Shaping a nanobody against a LysM domain protein

The target is a LysM domain protein from Lactobacillales, and the chain shown may be just one domain of it.

Target sequence: MTPAATTQASTTTTATAATTSSSKEWIAQKESGGSYTATNGQLIGRYQLSASYLNGDYSAANQEKVADQYVTSRYGSWDAAKSFWLSNGWY

Starting nanobody (VHH): QVQLVQSGGGLVQAGGSLRLSCAASVRISSNYDMGWYRQAPGKQRELVADIRSDGRTGYADSGKGRFTISRDNAKNTVYLQMNRLKPEDTAVYYCHALYVSDLTNTAWGQGTQVTVSS

Predicted complex (target, then binder):
């Protein structure tokens, strides 16, 4: 069932890879400004994941996949991860 | 692989305190992110307190200022000190370990009931 607002103009990347949410994008902007190439010590990419979790695959697709896995495992949802970030300044 | 054995918990009146313990079968100090979660009846399990392998601690709003997570490396044990308990804190509490080099390497404790009566 599609809302009448016709929001299909959002990027089509949600069709294949990720359950993209506004909380996920919010965290990406806070962690890296959205950059897949950002680094901060051992933290890599768009979601500032530990390099060890990426296991040598720094591609955008792997960053998206591993971020979803981490957040689901640790917080259960991206909304919960954002709430944690707001309370603590990190996730 | 990692085994987590919890202790503590029980029945306490509102305003009271409890300390939960979670003893690990392997050294956790530098290789595991540890957390305390809780699940109240009819609700989703939620992260309450987090202690990372690098020593950072974080808290959900529901317990911030009242709950403290800590780690005793000599005893290989993680604690949750819960002060000024409220009936809303009633839940089964679980400790959780996540290996910092492998997202699939996780373990849960067996759970301990915390019941706060008014």
């Amino acid at each position: 069932m599609t809302p009448a607002a016709t929001t299909q103009a959002s990027t089509t990347t949600t069709a294949t890879a990720a359950t993209t949410s506004s909380s996920k994008e919010w965290i990406a902007q806070k962690e890296s400004g959205g950059s897949y190439t950002a680094t901060n010590g051992q933290l890599i990419g768009r979601y500032q994941l530990s390099a060890s979790y990426l296991n040598g695959d720094y591609s955008a697709a792997n960053q998206e996949k591993v971020a979803d896995q981490y957040v689901t495992s640790r917080y259960g949802s991206w909304d919960a991860a954002k709430s944690f970030w707001l309370s603590n300044g990190w996730y | 692989q990692v085994q987590l054995v919890q202790s503590g918990g029980g029945l306490v009146q509102a305003g009271g305190s409890l300390r939960l313990s979670c003893a690990a079968s392997v050294r956790i100090s530098s290789n595991y992110d540890m957390g305390w979660y809780r699940q109240a009846p009819g609700k989703q399990r939620e992260l309450v307190a987090d202690i990372r392998s690098d020593g950072r601690t974080g808290y959900a709003d529901s317990g911030k200022g009242r709950f403290t997570i800590s780690r005793d490396n000599a005893k290989n044990t993680v604690y949750l000190q819960m002060n000024r308990l409220k009936p809303e804190d009633t839940a089964v509490y679980y400790c959780h370990a996540l290996y910092v080099s492998d997202l699939t390497n996780t373990a849960w404790g067996q759970g301990t009931q915390v019941t706060v009566s008014s």

The target's site is mostly helical and rich in aromatic residues, including Tyr53, Tyr70, Tyr75 and Phe84, with loop residues Trp90 and Tyr91 and a positive charge at Arg74. Numbering runs sequentially along each chain rather than by an antibody scheme. All structures and binding outcomes here are computed, and none has been tested by experiment. Each mutant is built on, and compared with, the best design so far.

What does p.Gly58Ser do in the nanobody's CDR2? The prediction is about level, so the starting design stays. Gly58 only grazes target Phe84, Asn88 and Trp90, while serine rests against Trp90. The pose shifts, trading contacts: binder Asp33 gains a hydrogen bond to target Tyr53, but binder Met34 loses its backbone bond to target Arg74.

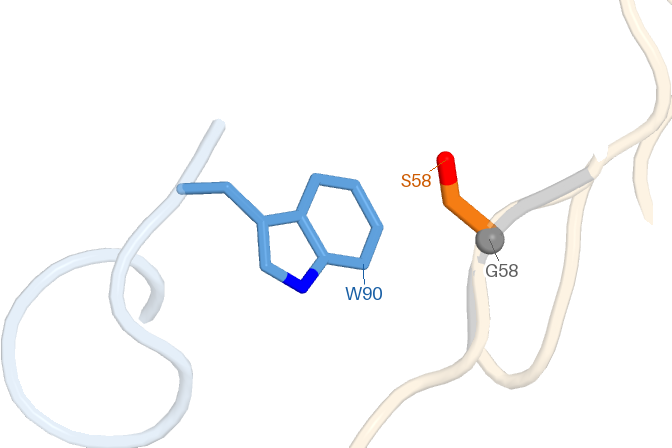
p.Gly58Ser near target Trp90, with the old binder laid onto the new pose; in close-ups the old side chain is gray, the new one orange and the target blue. The close-ups each come from a single predicted structure, whose polar contacts are dashed; some don't hold up in repeat predictions, and the text doesn't count them.

How does p.Thr57Leu fare, one position earlier? Predicted binding is essentially unchanged, and the change is not kept. Both side chains merely brush target Asn88 and Trp90, so the greasier leucine probably finds little to bury itself against.

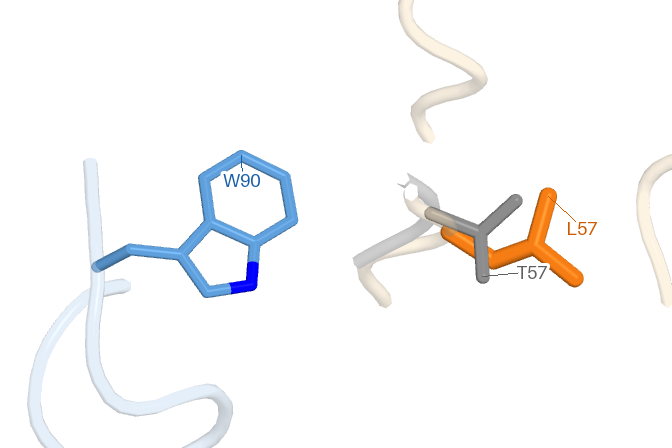
p.Thr57Leu beside target Trp90.

What happens with p.Gly58Arg? This mutant is a better predicted binder and becomes the best design so far. Arginine lies against target Trp90 and hydrogen-bonds to Tyr70 and the Tyr91 backbone, although it nears the like charge of Arg74. Binder Arg52 loses its own bond to Tyr70. The pose shifts, with binder Asp33 reaching target Tyr53 and binder Leu47 reaching Trp90. Serine brings those gains too, so arginine's own bonds may make the difference.

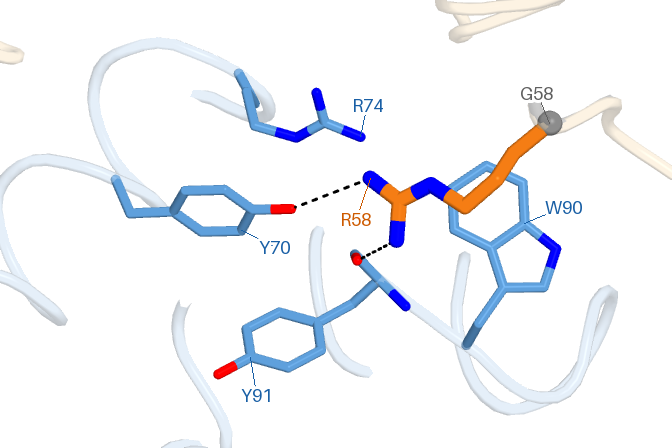
p.Gly58Arg among target Tyr70, Arg74, Trp90 and Tyr91, with the old binder laid onto the new pose.

What does p.Leu103Met do in CDR3? It comes out far behind in the prediction. Leucine nestles against target Tyr53, Gln69 and Tyr70, and its backbone bonds to Ser73. Methionine keeps only the tyrosine contacts, and the backbone bond from binder Ser101 to target Asn55 disappears. A flexible, unbranched chain may anchor the loop less well.

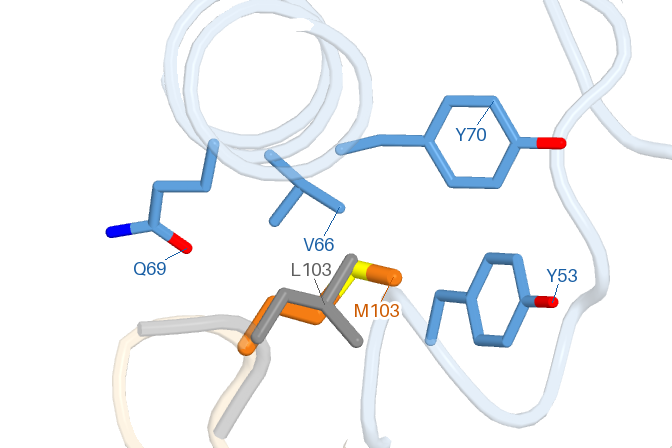
p.Leu103Met with target Tyr53, Val66, Gln69 and Tyr70.

How does p.Arg58Trp compare? It is a much poorer predicted binder, with no reliable placement on the target. Tryptophan may be too bulky and rigid for the space arginine occupies by target Tyr70 and Trp90, but there are no dependable contacts to confirm this.

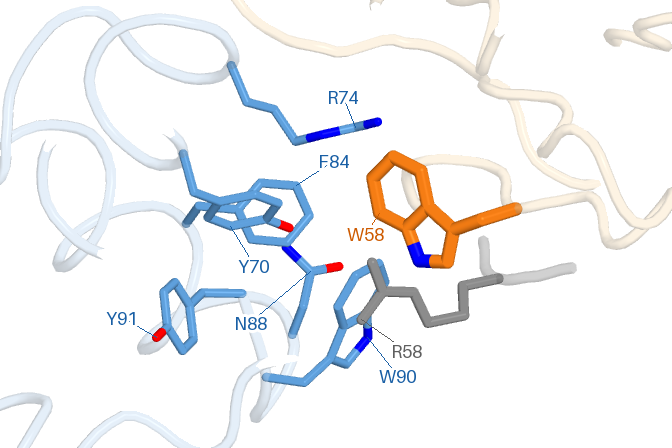
p.Arg58Trp with target Tyr70, Arg74, Phe84, Asn88, Trp90 and Tyr91.

And p.Arg58Pro? This mutant is predicted to bind worse. Proline still meets target Trp90 but cannot make arginine's hydrogen bonds. Binder Arg52 regains target Tyr70, while binder Tyr37 loses its bond to the target Arg74 backbone. Proline's constrained backbone may suit this stretch poorly.

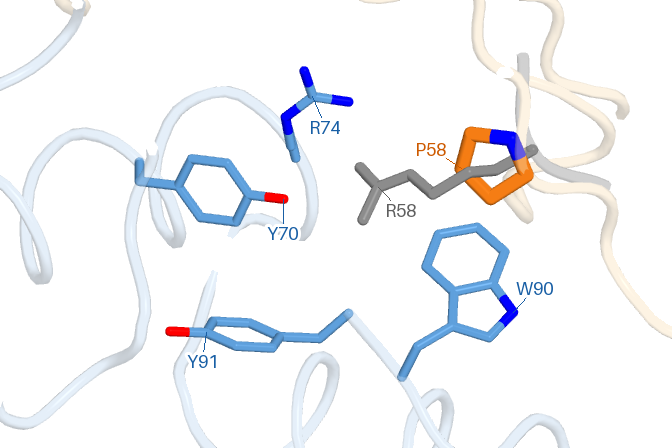
p.Arg58Pro near target Tyr70, Arg74, Trp90 and Tyr91.

What comes of pairing p.Arg52Gly with p.Leu103His? The pair falls far behind in the prediction, and no trustworthy pose emerges. Binder Arg52 has no steady contact beforehand, whereas Leu103 sits against target Tyr53 and Tyr70. Polar histidine could fit that patch badly, but the two changes cannot be separated.

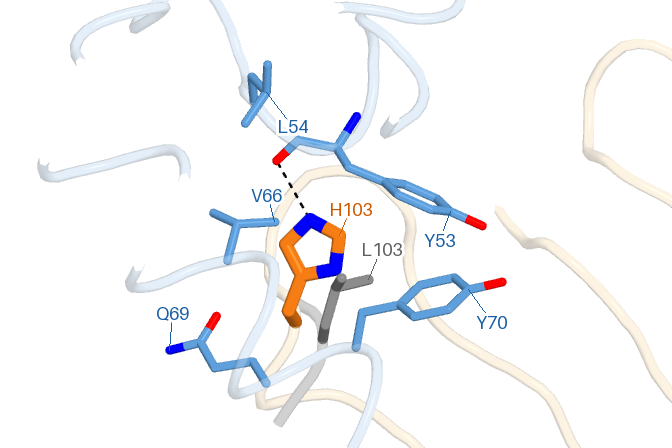
p.Leu103His with target Tyr53, Leu54, Val66, Gln69 and Tyr70.

What about p.His96Arg in CDR3? It is predicted to bind far worse, and its position on the target is uncertain. Histidine only skims target Ser73. A longer, positive side chain might crowd or repel the neighbouring target Arg74.

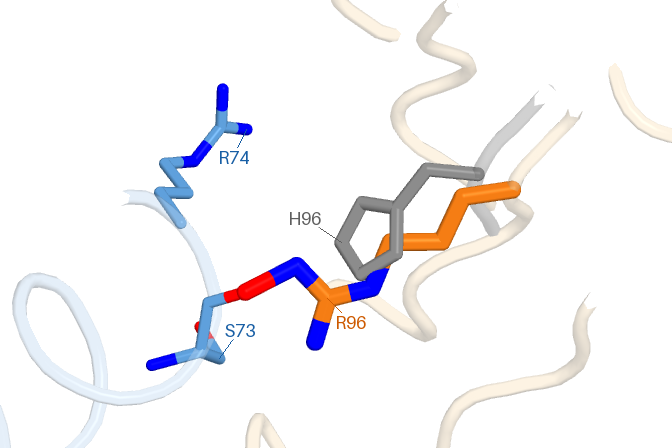
p.His96Arg near target Ser73 and Arg74.

How does p.Thr106Glu fare in the same loop? It is a far poorer predicted binder. Threonine hardly reaches target Ser73, while glutamate presses against it and forms a hydrogen bond. However, binder Tyr37, Ser101 and Leu103 lose links to target Arg74, Asn55 and Gln69, respectively. The new bond seems to cost more than it brings.

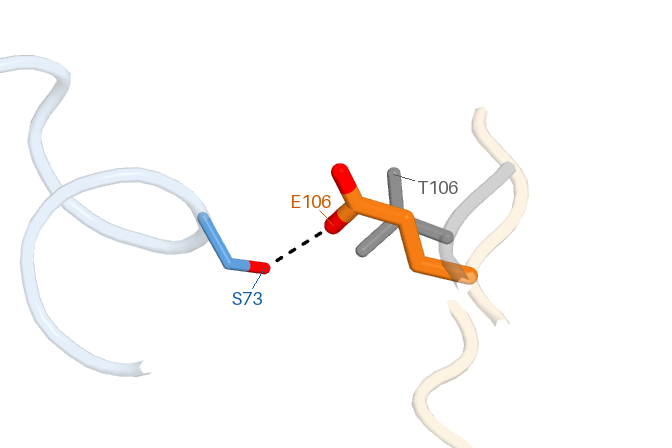
p.Thr106Glu beside target Ser73.

What is the effect of p.Val100Pro in CDR3? The mutant comes out well behind in the prediction. Proline retains valine's contact with target Tyr53 and adds Ser52. Yet binder Ser101 and Leu103 lose their backbone bonds to target Asn55 and Ser73, and binder Tyr37 loses its bond to Arg74. The rigid ring may bend the loop out of register.

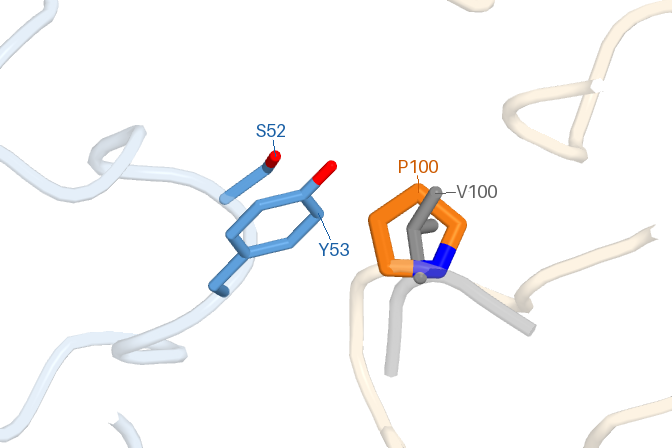
p.Val100Pro with target Ser52 and Tyr53.

What happens when p.Arg52Thr accompanies p.Arg58Gly? Together they are predicted to bind much worse. Thr52 touches target Trp90, where Arg52 has no steady partner, but glycine gives up Arg58's hydrogen bonds. The pose shifts, and binder Leu47 and Ala60 lose their contacts with target Trp90 and Phe84. Undoing the earlier gain at 58 plausibly contributes, though both changes may matter.

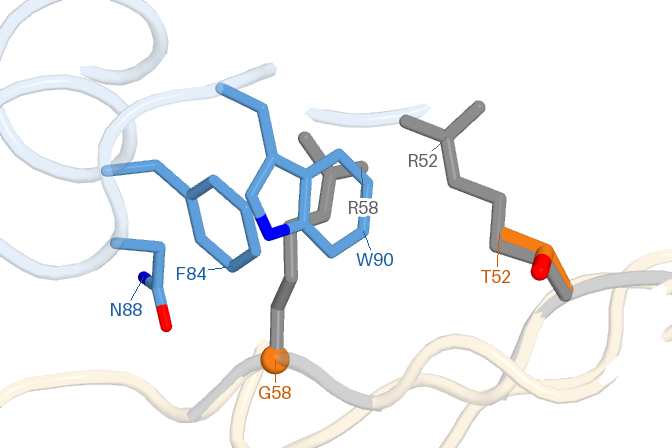
p.Arg58Gly and p.Arg52Thr with target Phe84, Asn88 and Trp90, the old binder laid onto the new pose.

How does p.Thr104His perform in CDR3? It is a much poorer predicted binder. Both residues lie against target Gln69, and the visible loss is the backbone bond from binder Ser101 to target Asn55. The larger ring may nudge the loop, though the contacts hardly explain so large a drop.

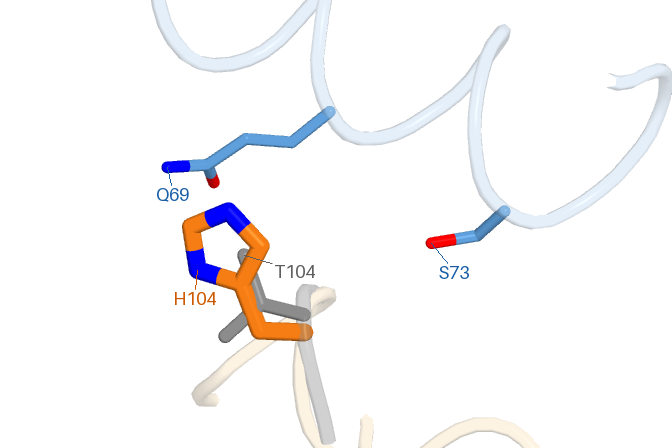
p.Thr104His near target Gln69 and Ser73.

What does p.Arg58Asn bring? It comes out ahead in the prediction and becomes the best design so far. Asparagine keeps the contact with target Trp90, giving up arginine's hydrogen bonds and its charge near Arg74. Binder Arg52 takes over the bond to target Tyr70, itself approaching Arg74, and binder Leu98 settles against Arg74. Proline also allows the Arg52 bond, so asparagine's advantage may include a less constrained backbone.

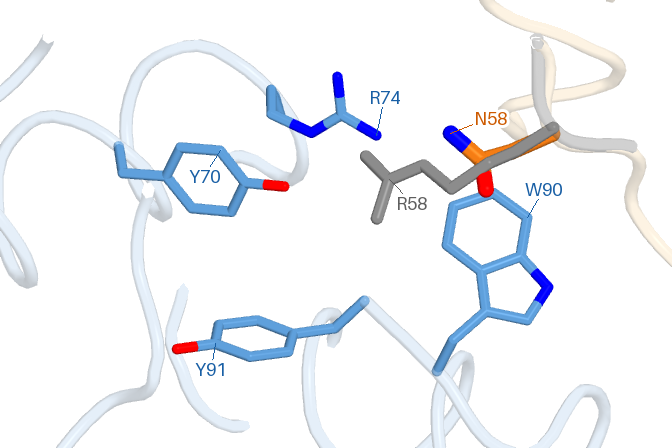
p.Arg58Asn with target Tyr70, Arg74, Trp90 and Tyr91.

How do p.Arg56Tyr in CDR2 and p.Thr106Ile in CDR3 work together? The mutant is predicted to bind far worse. Tyr56 loses arginine's faint touch on target Gln42, and Ile106, like threonine, just grazes target Ser73. Binder His96 even gains a bond to the Ser73 backbone. These contacts do not explain the decline or assign it to either change.

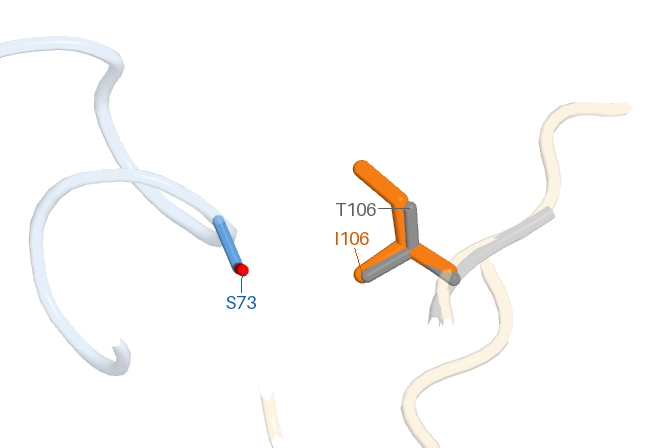
p.Thr106Ile beside target Ser73.

What does p.Asp33Trp do in CDR1? It drops far behind in the prediction, without a dependable pose. Aspartate lies against target Tyr53 and hydrogen-bonds to it. Tryptophan removes a negative charge near target Arg74 and adds considerable bulk, either of which could be responsible.

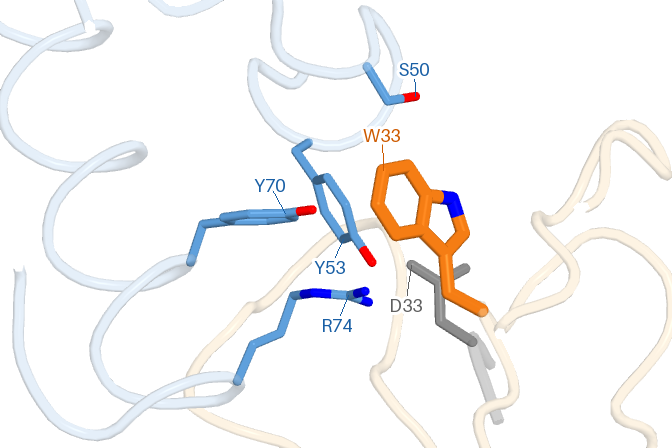
p.Asp33Trp among target Ser50, Tyr53, Tyr70 and Arg74.

And p.Leu103Val? It is a poorer predicted binder. Valine keeps leucine's contacts with target Tyr53, Gln69, Tyr70 and Ser73. Elsewhere, binder Tyr37 no longer leans on target Arg74, and binder Arg52 loses its bond to Tyr70. The shorter branch may seat the nanobody a little differently.

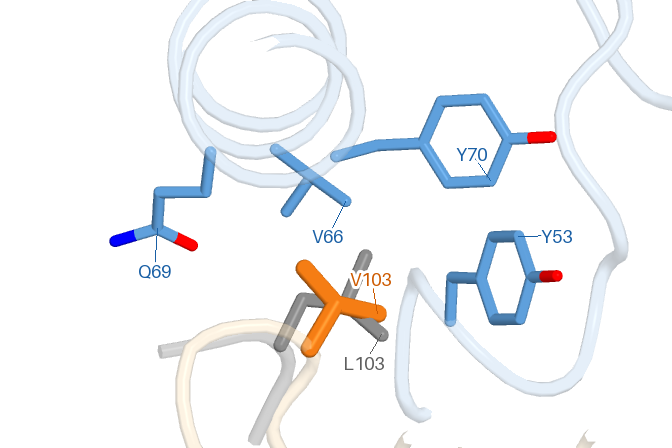
p.Leu103Val with target Tyr53, Val66, Gln69 and Tyr70.

What does p.Arg52Thr do on its own? This mutant is predicted to bind much worse. Threonine removes a like charge near target Arg74, but also the bond to Tyr70, and finds no steady partner. Binder Tyr59 and Leu103 lose backbone bonds to target Trp90 and Ser73, and binder Leu98 leaves Arg74. With asparagine at 58, arginine's reach appears to be worth its charge.

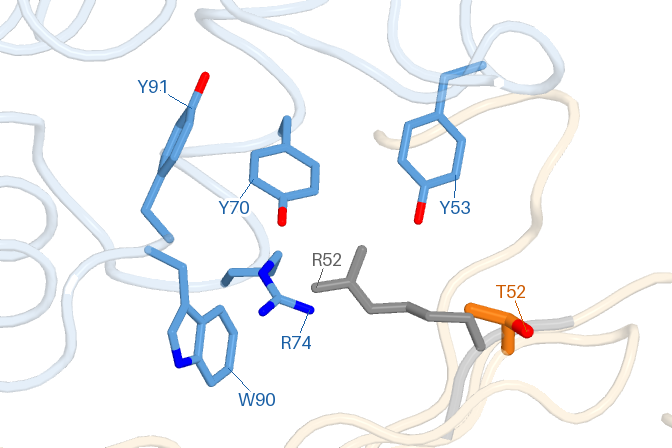
p.Arg52Thr with target Tyr53, Tyr70, Arg74, Trp90 and Tyr91.

What follows from p.Leu98Ile with p.Tyr99Leu in CDR3? The pair makes a better predicted binder and is kept. Isoleucine extends leucine's contact with target Arg74 to Ser73, while neither residue at 99 steadily meets the target. The salt bridge to Arg74 passes from binder Asp50 to Asp33, and binder Val100 gains target Ser52, although Leu103 loses its backbone bond to Ser73. The loop may sit more snugly, but neither change can take sole credit.

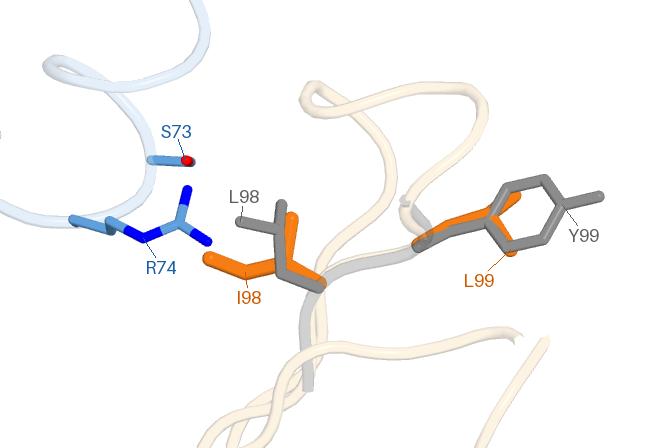
p.Leu98Ile and p.Tyr99Leu near target Ser73 and Arg74.

The best design overall therefore carries p.Gly58Asn, p.Leu98Ile and p.Tyr99Leu. It is predicted to bind far better than the start, with a confidently modelled interface.

Final nanobody: QVQLVQSGGGLVQAGGSLRLSCAASVRISSNYDMGWYRQAPGKQRELVADIRSDGRTNYADSGKGRFTISRDNAKNTVYLQMNRLKPEDTAVYYCHAILVSDLTNTAWGQGTQVTVSS

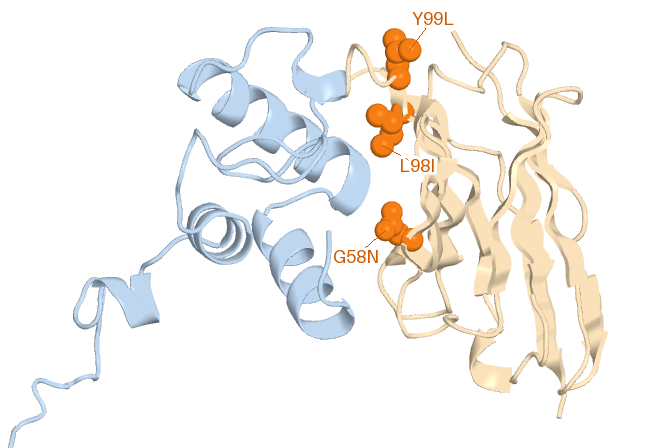
The whole final complex, with the target pale blue, the binder pale orange and side chains that differ from the start as orange spheres.

What does this target want from a binder? The predictions favor covering its aromatic residues with moderately sized side chains. Binder Leu103 suits target Tyr53, Gln69 and Tyr70, with Val100 on Tyr53 and Thr104 on Gln69. Around target Trp90, they favor compact, polar Asn58, alongside framework Leu47 and Ala60, which cover Phe84. Binder Arg52 supplies the long hydrogen-bond donor for target Tyr70, and Asp33 supplies a small acid for Tyr53 and Arg74. Binder Tyr37 and Ile98 also flank Arg74, the isoleucine being tested only with Leu99.

The predictions disfavor tryptophan at binder positions 33 and 58, proline at 58 and 100, arginine at 96, histidine at 104, glutamate at 106, and the replacements tried for Arg52 and Leu103. They also favor preserving the backbone bond from binder Ser101 to target Asn55, whose loss repeatedly accompanies large predicted setbacks, even when another contact is gained.